Side-chain replacements in a minibinder against an actinomycete carrier domain

The binder covers a mostly helical surface on a carrier domain-containing protein from Actinomycetes, where a hydrophobic patch runs into a loop and lies beside several glutamates and an arginine. The 77-residue binder meets it with helices 1 and 3. All structures here are models, and every gain, loss or neutral effect is computed rather than measured.

Target sequence: MSELARDRAAEALAEILRLPLEEVGSGVSPLDLPGFDSIAAVELLERLETELDVEVPPELIVPEAFESLDTLAELFARPLQEVEA

Starting binder: SEEELRAYEELVRQVDELLRKLARHFGVKATEEQLEEVMEELKEIVAKYVVGEIDFWELIREIAAGLKKLVRLAAQN

Backbone model:
């Protein structure tokens, strides 16, 4: 699930920012990608919520969640933490 | 200031464009009145962001909430 979410986040982010997928997946924080802004962030969230059928709680929309593709993917990979936490 | 007014106007336009883009992409059939209702609320939020009353992350949360409200309003049609 989180591997899928990571791949989808990278693909969406590349499309939204019009950047090569290689650049988005290079290890650069999404926060540091060219063109990343509040509009891009909202579009990314809404696309992934819909595609992955997940609702991200607003309290999780924080800077730390966007620091890497991995942390970003975790927003969408587990709509509710049933087992761990 | 004039810089703040220009930033406000540009960001409002971008938010409106984003709402319409996403509504079309996801097949949300909102009326113009419903779009205007949501946009009036978001204009206040954008103004607060531009003058520094709320930050970048609160702006994101509020825009996302506005889109979800639009979906709820359109579902009543």
């Amino acid at each position: 699930m989180s591997e899928l979410a990571r791949d989808r986040a990278a693909e969406a982010l590349a499309e939204i920012l019009r950047l090569p997928l290689e650049e988005v997946g290079s290890g650069v924080s999404p926060l540091d990608l060219p063109g990343f802004d509040s509009i891009a962030a909202v579009e990314l969230l809404e696309r992934l919520e819909t595609e992955l059928d997940v609702e991200v709680p607003p309290e999780l929309i924080v800077p730390e969640a966007f620091e890497s593709l991995d942390t970003l993917a975790e927003l969408f990979a587990r709509p509710l933490q049933e087992v761990e936490a | 200031s004039e810089e703040e007014l220009r930033a406000y106007e540009e960001l409002v336009r971008q938010v409106d464009e984003l709402l319409r883009k996403l509504a079309r992409h996801f097949g949300v059939k909102a009326t113009e009145e419903q779009l205007e209702e949501v946009m009036e609320e978001l204009k206040e939020i954008v103004a607060k962001y531009v003058v520094g009353e709320i930050d970048f992350w609160e702006l994101i949360r509020e825009i996302a909430a506005g889109l979800k409200k639009l979906v709820r309003l359109a579902a009543q049609n």

Trial 1. H25R+I63L changes His25 in binder helix 1, which has no stable target contact, and Ile63 in helix 3, which rests on target Val42. The pair seems to help predicted binding and is kept. Leu63 retains the Val42 contact, while Arg25 forms a salt bridge with target Glu51 and lies against Arg47 despite their like charges. The added reach may help, but neither replacement is tested alone.

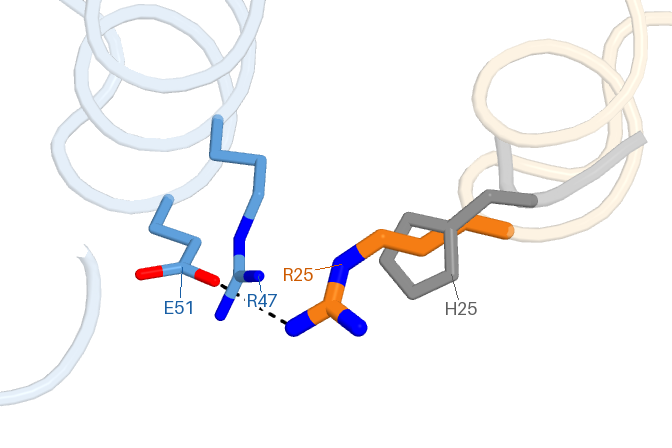
H25R beside target Arg47 and Glu51, with the old side chain gray, the new one orange and target residues blue. Throughout, dashed lines are the polar contacts of just the one model drawn; only those that persist from model to model count as bonds in the text.

Trial 2. L18A+F56L alters binder Leu18, which sits on target Val42 and Glu43, and Phe56, which touches Asp37 and Ser38. Computed binding is much weaker than for the best design so far. Ala18 only grazes target Ile39, Leu56 keeps just Ser38, and other helix 1 contacts disappear. Shrinking position 18 plausibly leaves a gap, though position 56 may contribute.

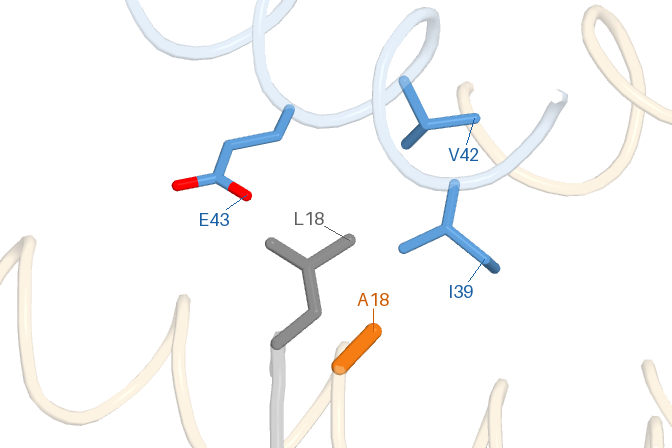
L18A with target Ile39, Val42 and Glu43.

Trial 3. F26N+F56V removes two binder aromatics: Phe26, against target Arg47 and Thr50, and Phe56, against Asp37 and Ser38. The binder is improved in predicted binding, and both replacements carry forward. Asn26 hydrogen-bonds to target Glu46, Val56 hardly reaches Ser38, and binder Arg25 loses its salt bridge. A small polar residue may suit this charged edge. Phe56 appears dispensable, which points toward L18A as the problem in trial 2.

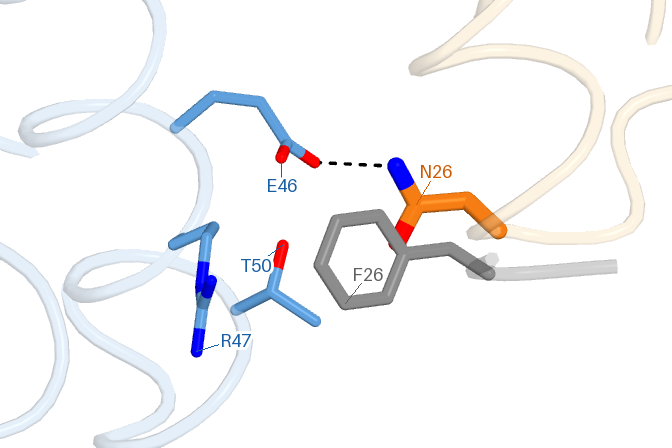
F26N with target Glu46, Arg47 and Thr50.

Trial 4. K48M replaces Lys48 in binder helix 2, which makes no lasting contact with the target. The prediction makes the binder no better or worse at holding on, so Lys48 stays. Met48 is also out of contact, which probably explains the indifference.

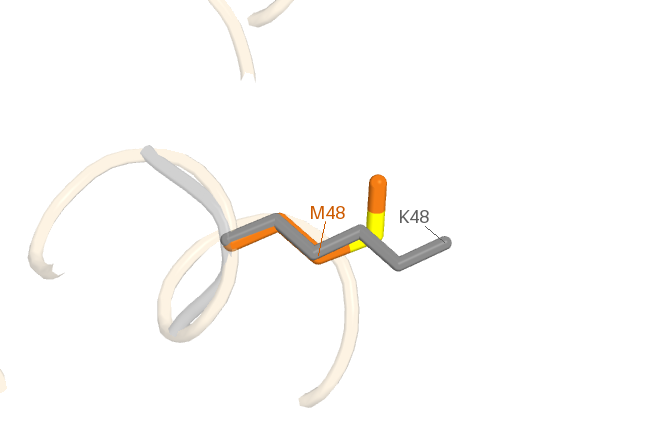
K48M, with no target residue close enough to draw.

Trial 5. L11Y+L22R swaps two leucines in binder helix 1: Leu11, on target Ile39, and Leu22, on Glu43 and Glu46. The variant reduces modelled binding and is dropped. Tyr11 adds a hydrogen bond to target Ser38, and binder Arg22 and Arg25 both pair with Glu46, which loses its bond to Asn26. The new polar links may not repay the cost of stripping water from these groups.

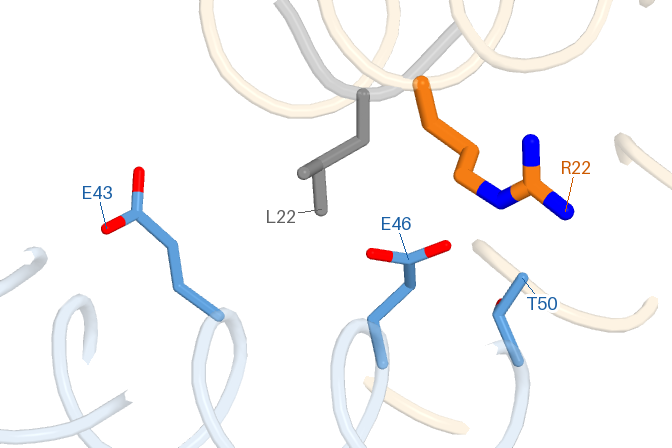
L22R with target Glu43, Glu46 and Thr50.

Trial 6. Q14I+K68R changes binder Gln14, which leans on target Ile39, and Lys68, salt-bridged to Glu49. The predicted verdict is a loss. Both contacts survive, and Arg68 adds a hydrogen bond to the backbone of target Val56, so the contacts do not explain the drop.

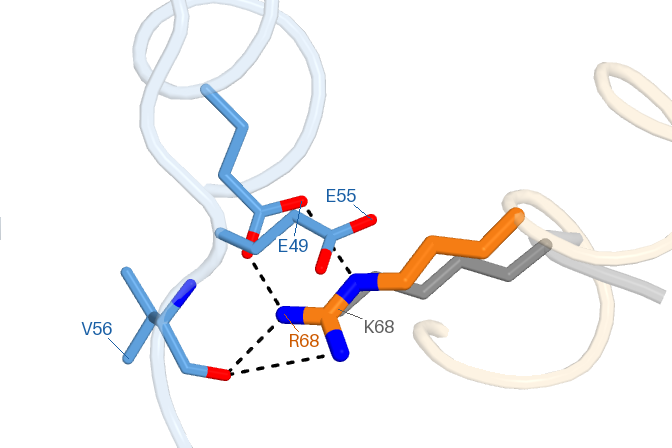
K68R with target Glu49, Glu55 and Val56.

Trial 7. L18F+L59Y replaces binder Leu18, now touching target Ile39, Val42 and Glu43, and Leu59, which only brushes Ser38. The pair seems to hurt predicted binding badly. Phe18 keeps the same partners and Tyr59 settles against Ser38, but binder Gln14 comes off Ile39. Either ring may be too bulky for its site.

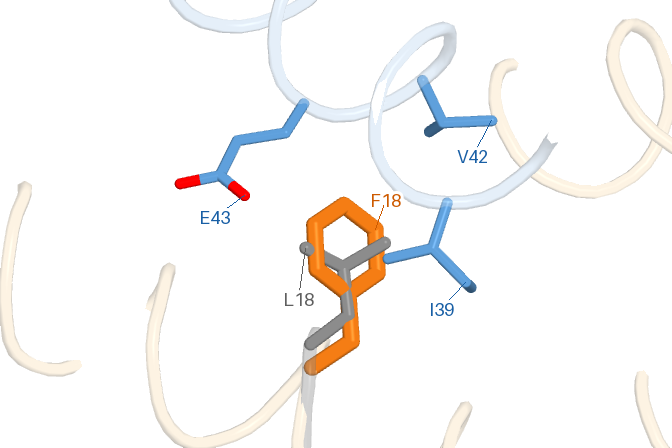
L18F with target Ile39, Val42 and Glu43.

Trial 8. K21R+R61Q alters binder Lys21, salt-bridged to target Glu43, and Arg61, which lies on Pro58 and Ile61 and hydrogen-bonds to the latter's backbone. Computed binding is weaker. Arg21 keeps the bridge, and Gln61 bonds to both backbones. Losing a positive charge near an acidic target could matter, but the two effects cannot be separated.

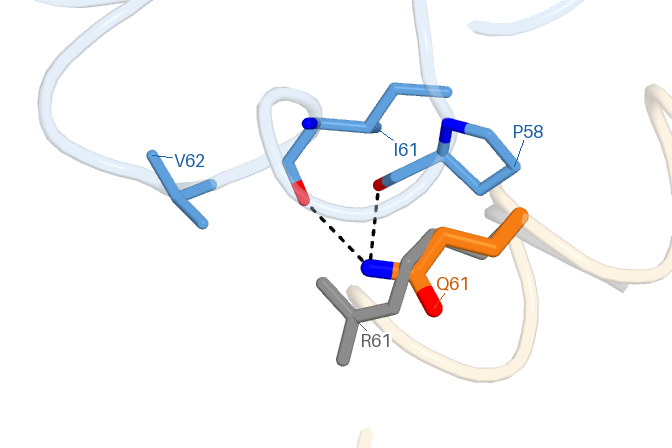
R61Q with target Pro58, Ile61 and Val62.

Trial 9. V15I+R61W changes binder Val15, which skims target Ile39, and Arg61, with its hold on Pro58 and Ile61. The binder comes out impaired in predicted binding. Ile15 meets Ile39 and Trp61 shifts the backbone hydrogen bond to target Val56, while binder Leu18, Leu22 and Asn26 each lose a contact. The extra bulk may displace helix 1, and the positive charge is again gone.

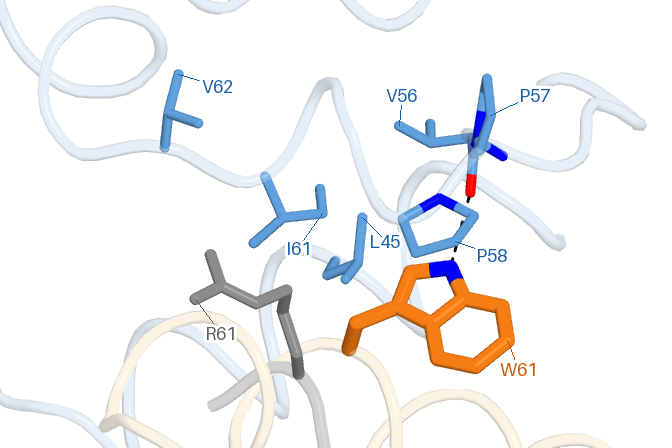
R61W with target Leu45, Val56, Pro57, Pro58, Ile61 and Val62.

Trial 10. I60L acts alone on binder Ile60, seated in helix 3 against target Ser38, Ala41 and Val42. According to the prediction, the binder becomes far worse at holding the target. Leu60 gives up Ser38 and reaches target Ile61 and Phe66. The two side chains are isomers, so shape is the likely issue: isoleucine branches closer to the backbone.

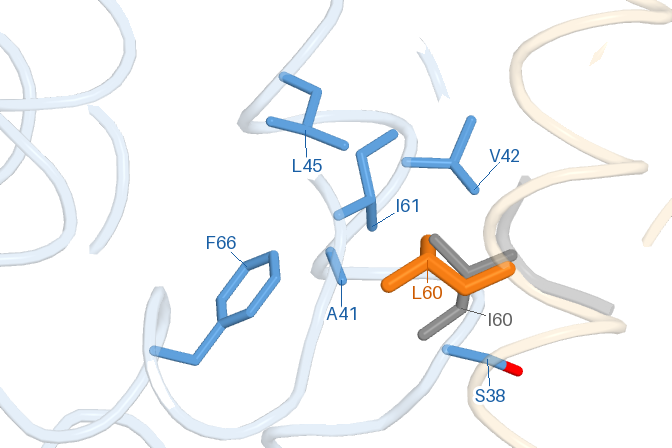
I60L with target Ser38, Ala41, Val42, Leu45, Ile61 and Phe66.

Trial 11. W57S replaces binder Trp57, which spreads over target Leu31, Val62, Pro63 and Phe66. This sharply reduces modelled binding. Ser57 makes only glancing contact with target Ile61, Val62 and Pro63, presumably leaving uncovered the hydrophobic surface that the indole ring buried.

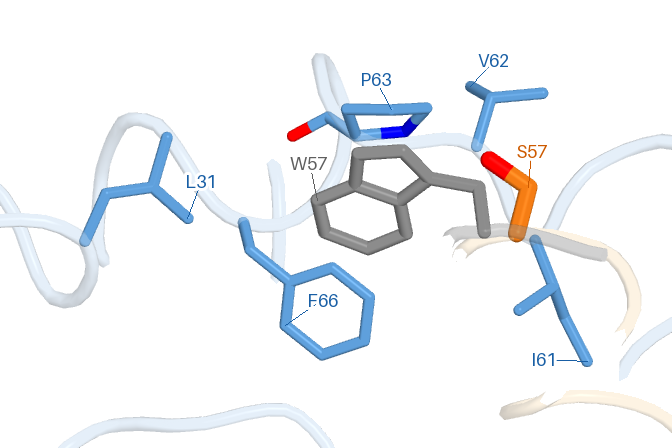
W57S with target Leu31, Ile61, Val62, Pro63 and Phe66.

Trial 12. L67Y changes Leu67 in binder helix 3, which rests against target Glu46. The predicted verdict is a gain, and this becomes the best design so far. Tyr67 has the same partner, and binder Asn26 loses its hydrogen bond to it. A broad ring with a polar tip may cover the glutamate better, though the contacts offer no clear explanation.

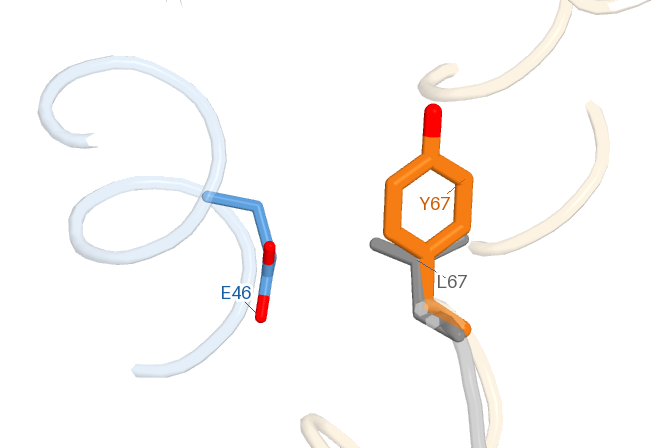
L67Y with target Glu46.

Trial 13. L59R replaces binder Leu59, still only just in reach of target Ser38. It seems to hurt predicted binding severely. Arg59 hydrogen-bonds to Ser38, but binder Leu11 leaves target Ile39. Leu59 may matter mainly by supporting the binder's own helix packing, a job that suits a charged residue poorly.

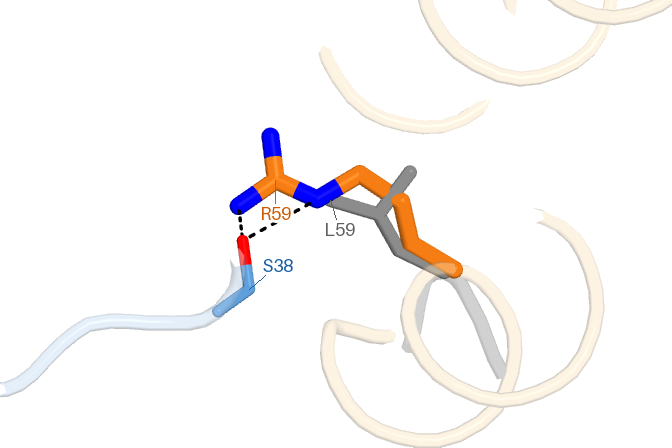
L59R with target Ser38.

Trial 14. Q14Y+L59G changes binder Gln14, on target Ile39, and Leu59, at the fringe of Ser38. Computed binding is far weaker. Tyr14 stays on Ile39, Gly59 has no stable target contact, and binder Arg25 leaves target Arg47. Glycine removes side-chain packing and tends to destabilize helices, which would fit a structural role for Leu59, although Tyr14 could share the blame.

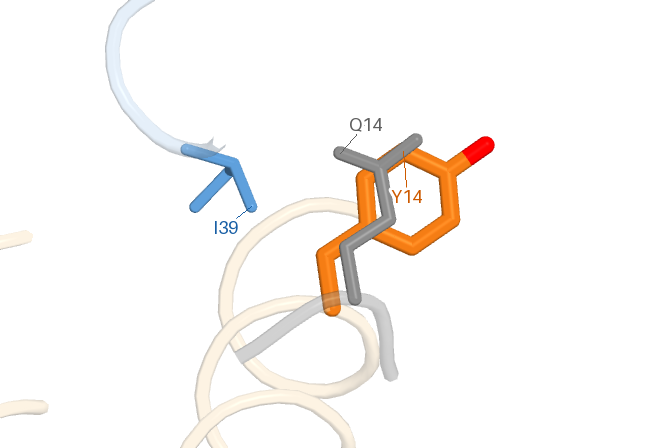
Q14Y with target Ile39.

Trial 15. I60M replaces binder Ile60 in its seat among target Ser38, Ala41 and Val42. The binder is greatly impaired in predicted binding. Met60 keeps all three and adds target Ile61 and Phe66, while binder Trp57 loses Leu31. Like leucine, methionine reaches further in, suggesting that this site prefers isoleucine's compact shape.

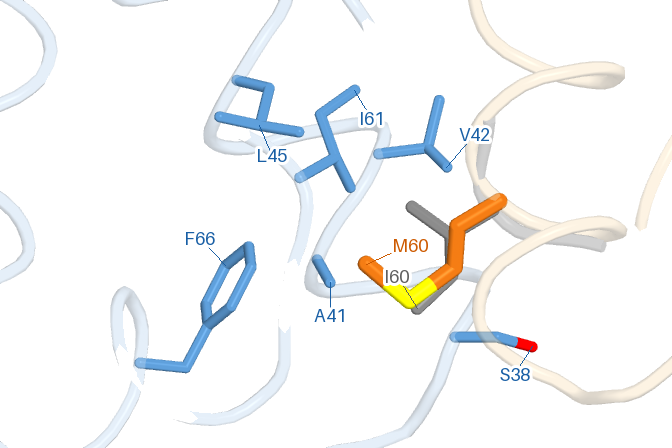
I60M with target Ser38, Ala41, Val42, Leu45, Ile61 and Phe66.

Trial 16. A64R lengthens binder Ala64, which scarcely touches target Val42 and Glu46. The prediction leaves the binder no better or worse at holding the target, and Ala64 stays. Arg64 forms salt bridges with target Glu46 and Glu49, bonds to the Val56 backbone and touches Ile61. The cost of desolvating and immobilizing it may cancel those gains.

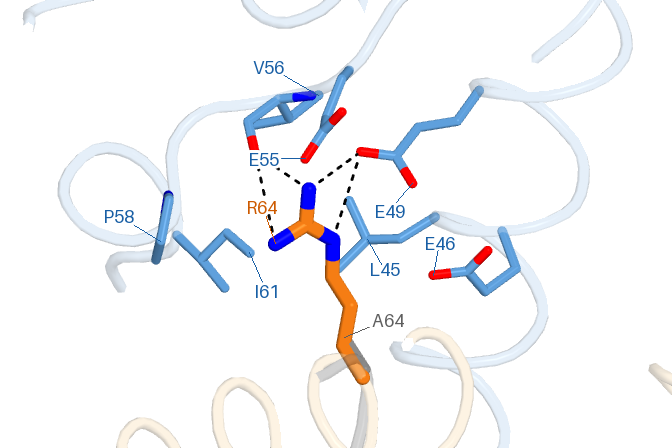
A64R with target Leu45, Glu46, Glu49, Glu55, Val56, Pro58 and Ile61.

Trial 17. L59R+Y67F changes binder Leu59, near target Ser38, and Tyr67, against Glu46. The variant greatly reduces modelled binding. Phe67 stays on Glu46, while Arg59 again bonds to Ser38 and binder Leu11 again leaves target Ile39. L59R alone gives a large loss too, so this says little about the tyrosine hydroxyl.

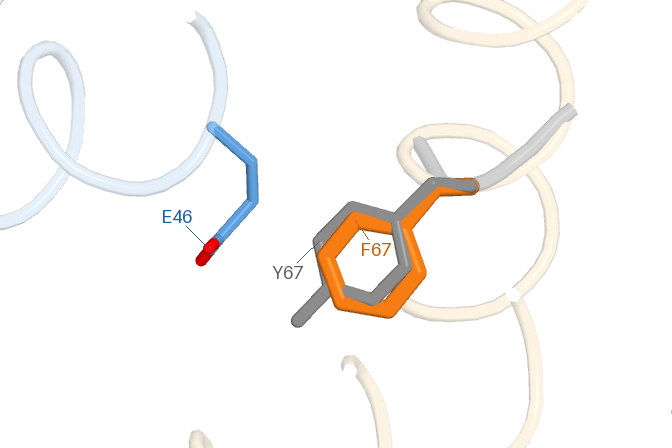
Y67F with target Glu46.

The best design overall is that of trial 12, carrying H25R+F26N+F56V+I63L+L67Y. Its predicted binding is far better than the starting binder's, and its interface is modelled with confidence.

Final binder: SEEELRAYEELVRQVDELLRKLARRNGVKATEEQLEEVMEELKEIVAKYVVGEIDVWELIRELAAGYKKLVRLAAQN

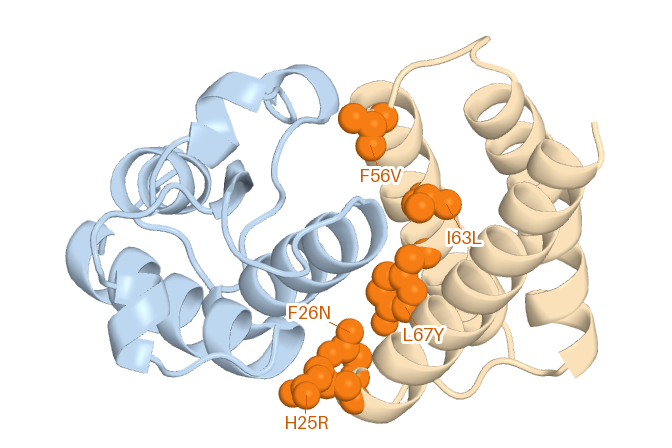
The final complex, with the target pale blue, the binder pale orange and side chains that differ from the start as orange spheres.

The predictions favor a closely fitted hydrophobic center: binder Trp57 over target Leu31, Ile61, Val62, Pro63 and Phe66, and binder Ile60 against Ser38, Ala41 and Val42. Single replacements also support leucine over arginine at binder position 59, and tyrosine over leucine at 67, against target Glu46.

Paired trials give less certain support for the binder's medium-sized Leu11, Leu18 and Leu22 along target Ile39, Val42, Glu43 and Glu46, and for its Lys21, Arg61 and Lys68, facing Glu43, the Ile61 backbone and Glu49 respectively. Arg25 with Leu63, and Asn26 with Val56, are favored only as pairs.

In these models, the things to avoid are shrinking binder Trp57, reshaping Ile60, disturbing Leu59 and probably resizing Leu18. Extra hydrogen bonds and salt bridges are no guarantee of better predicted binding on this surface.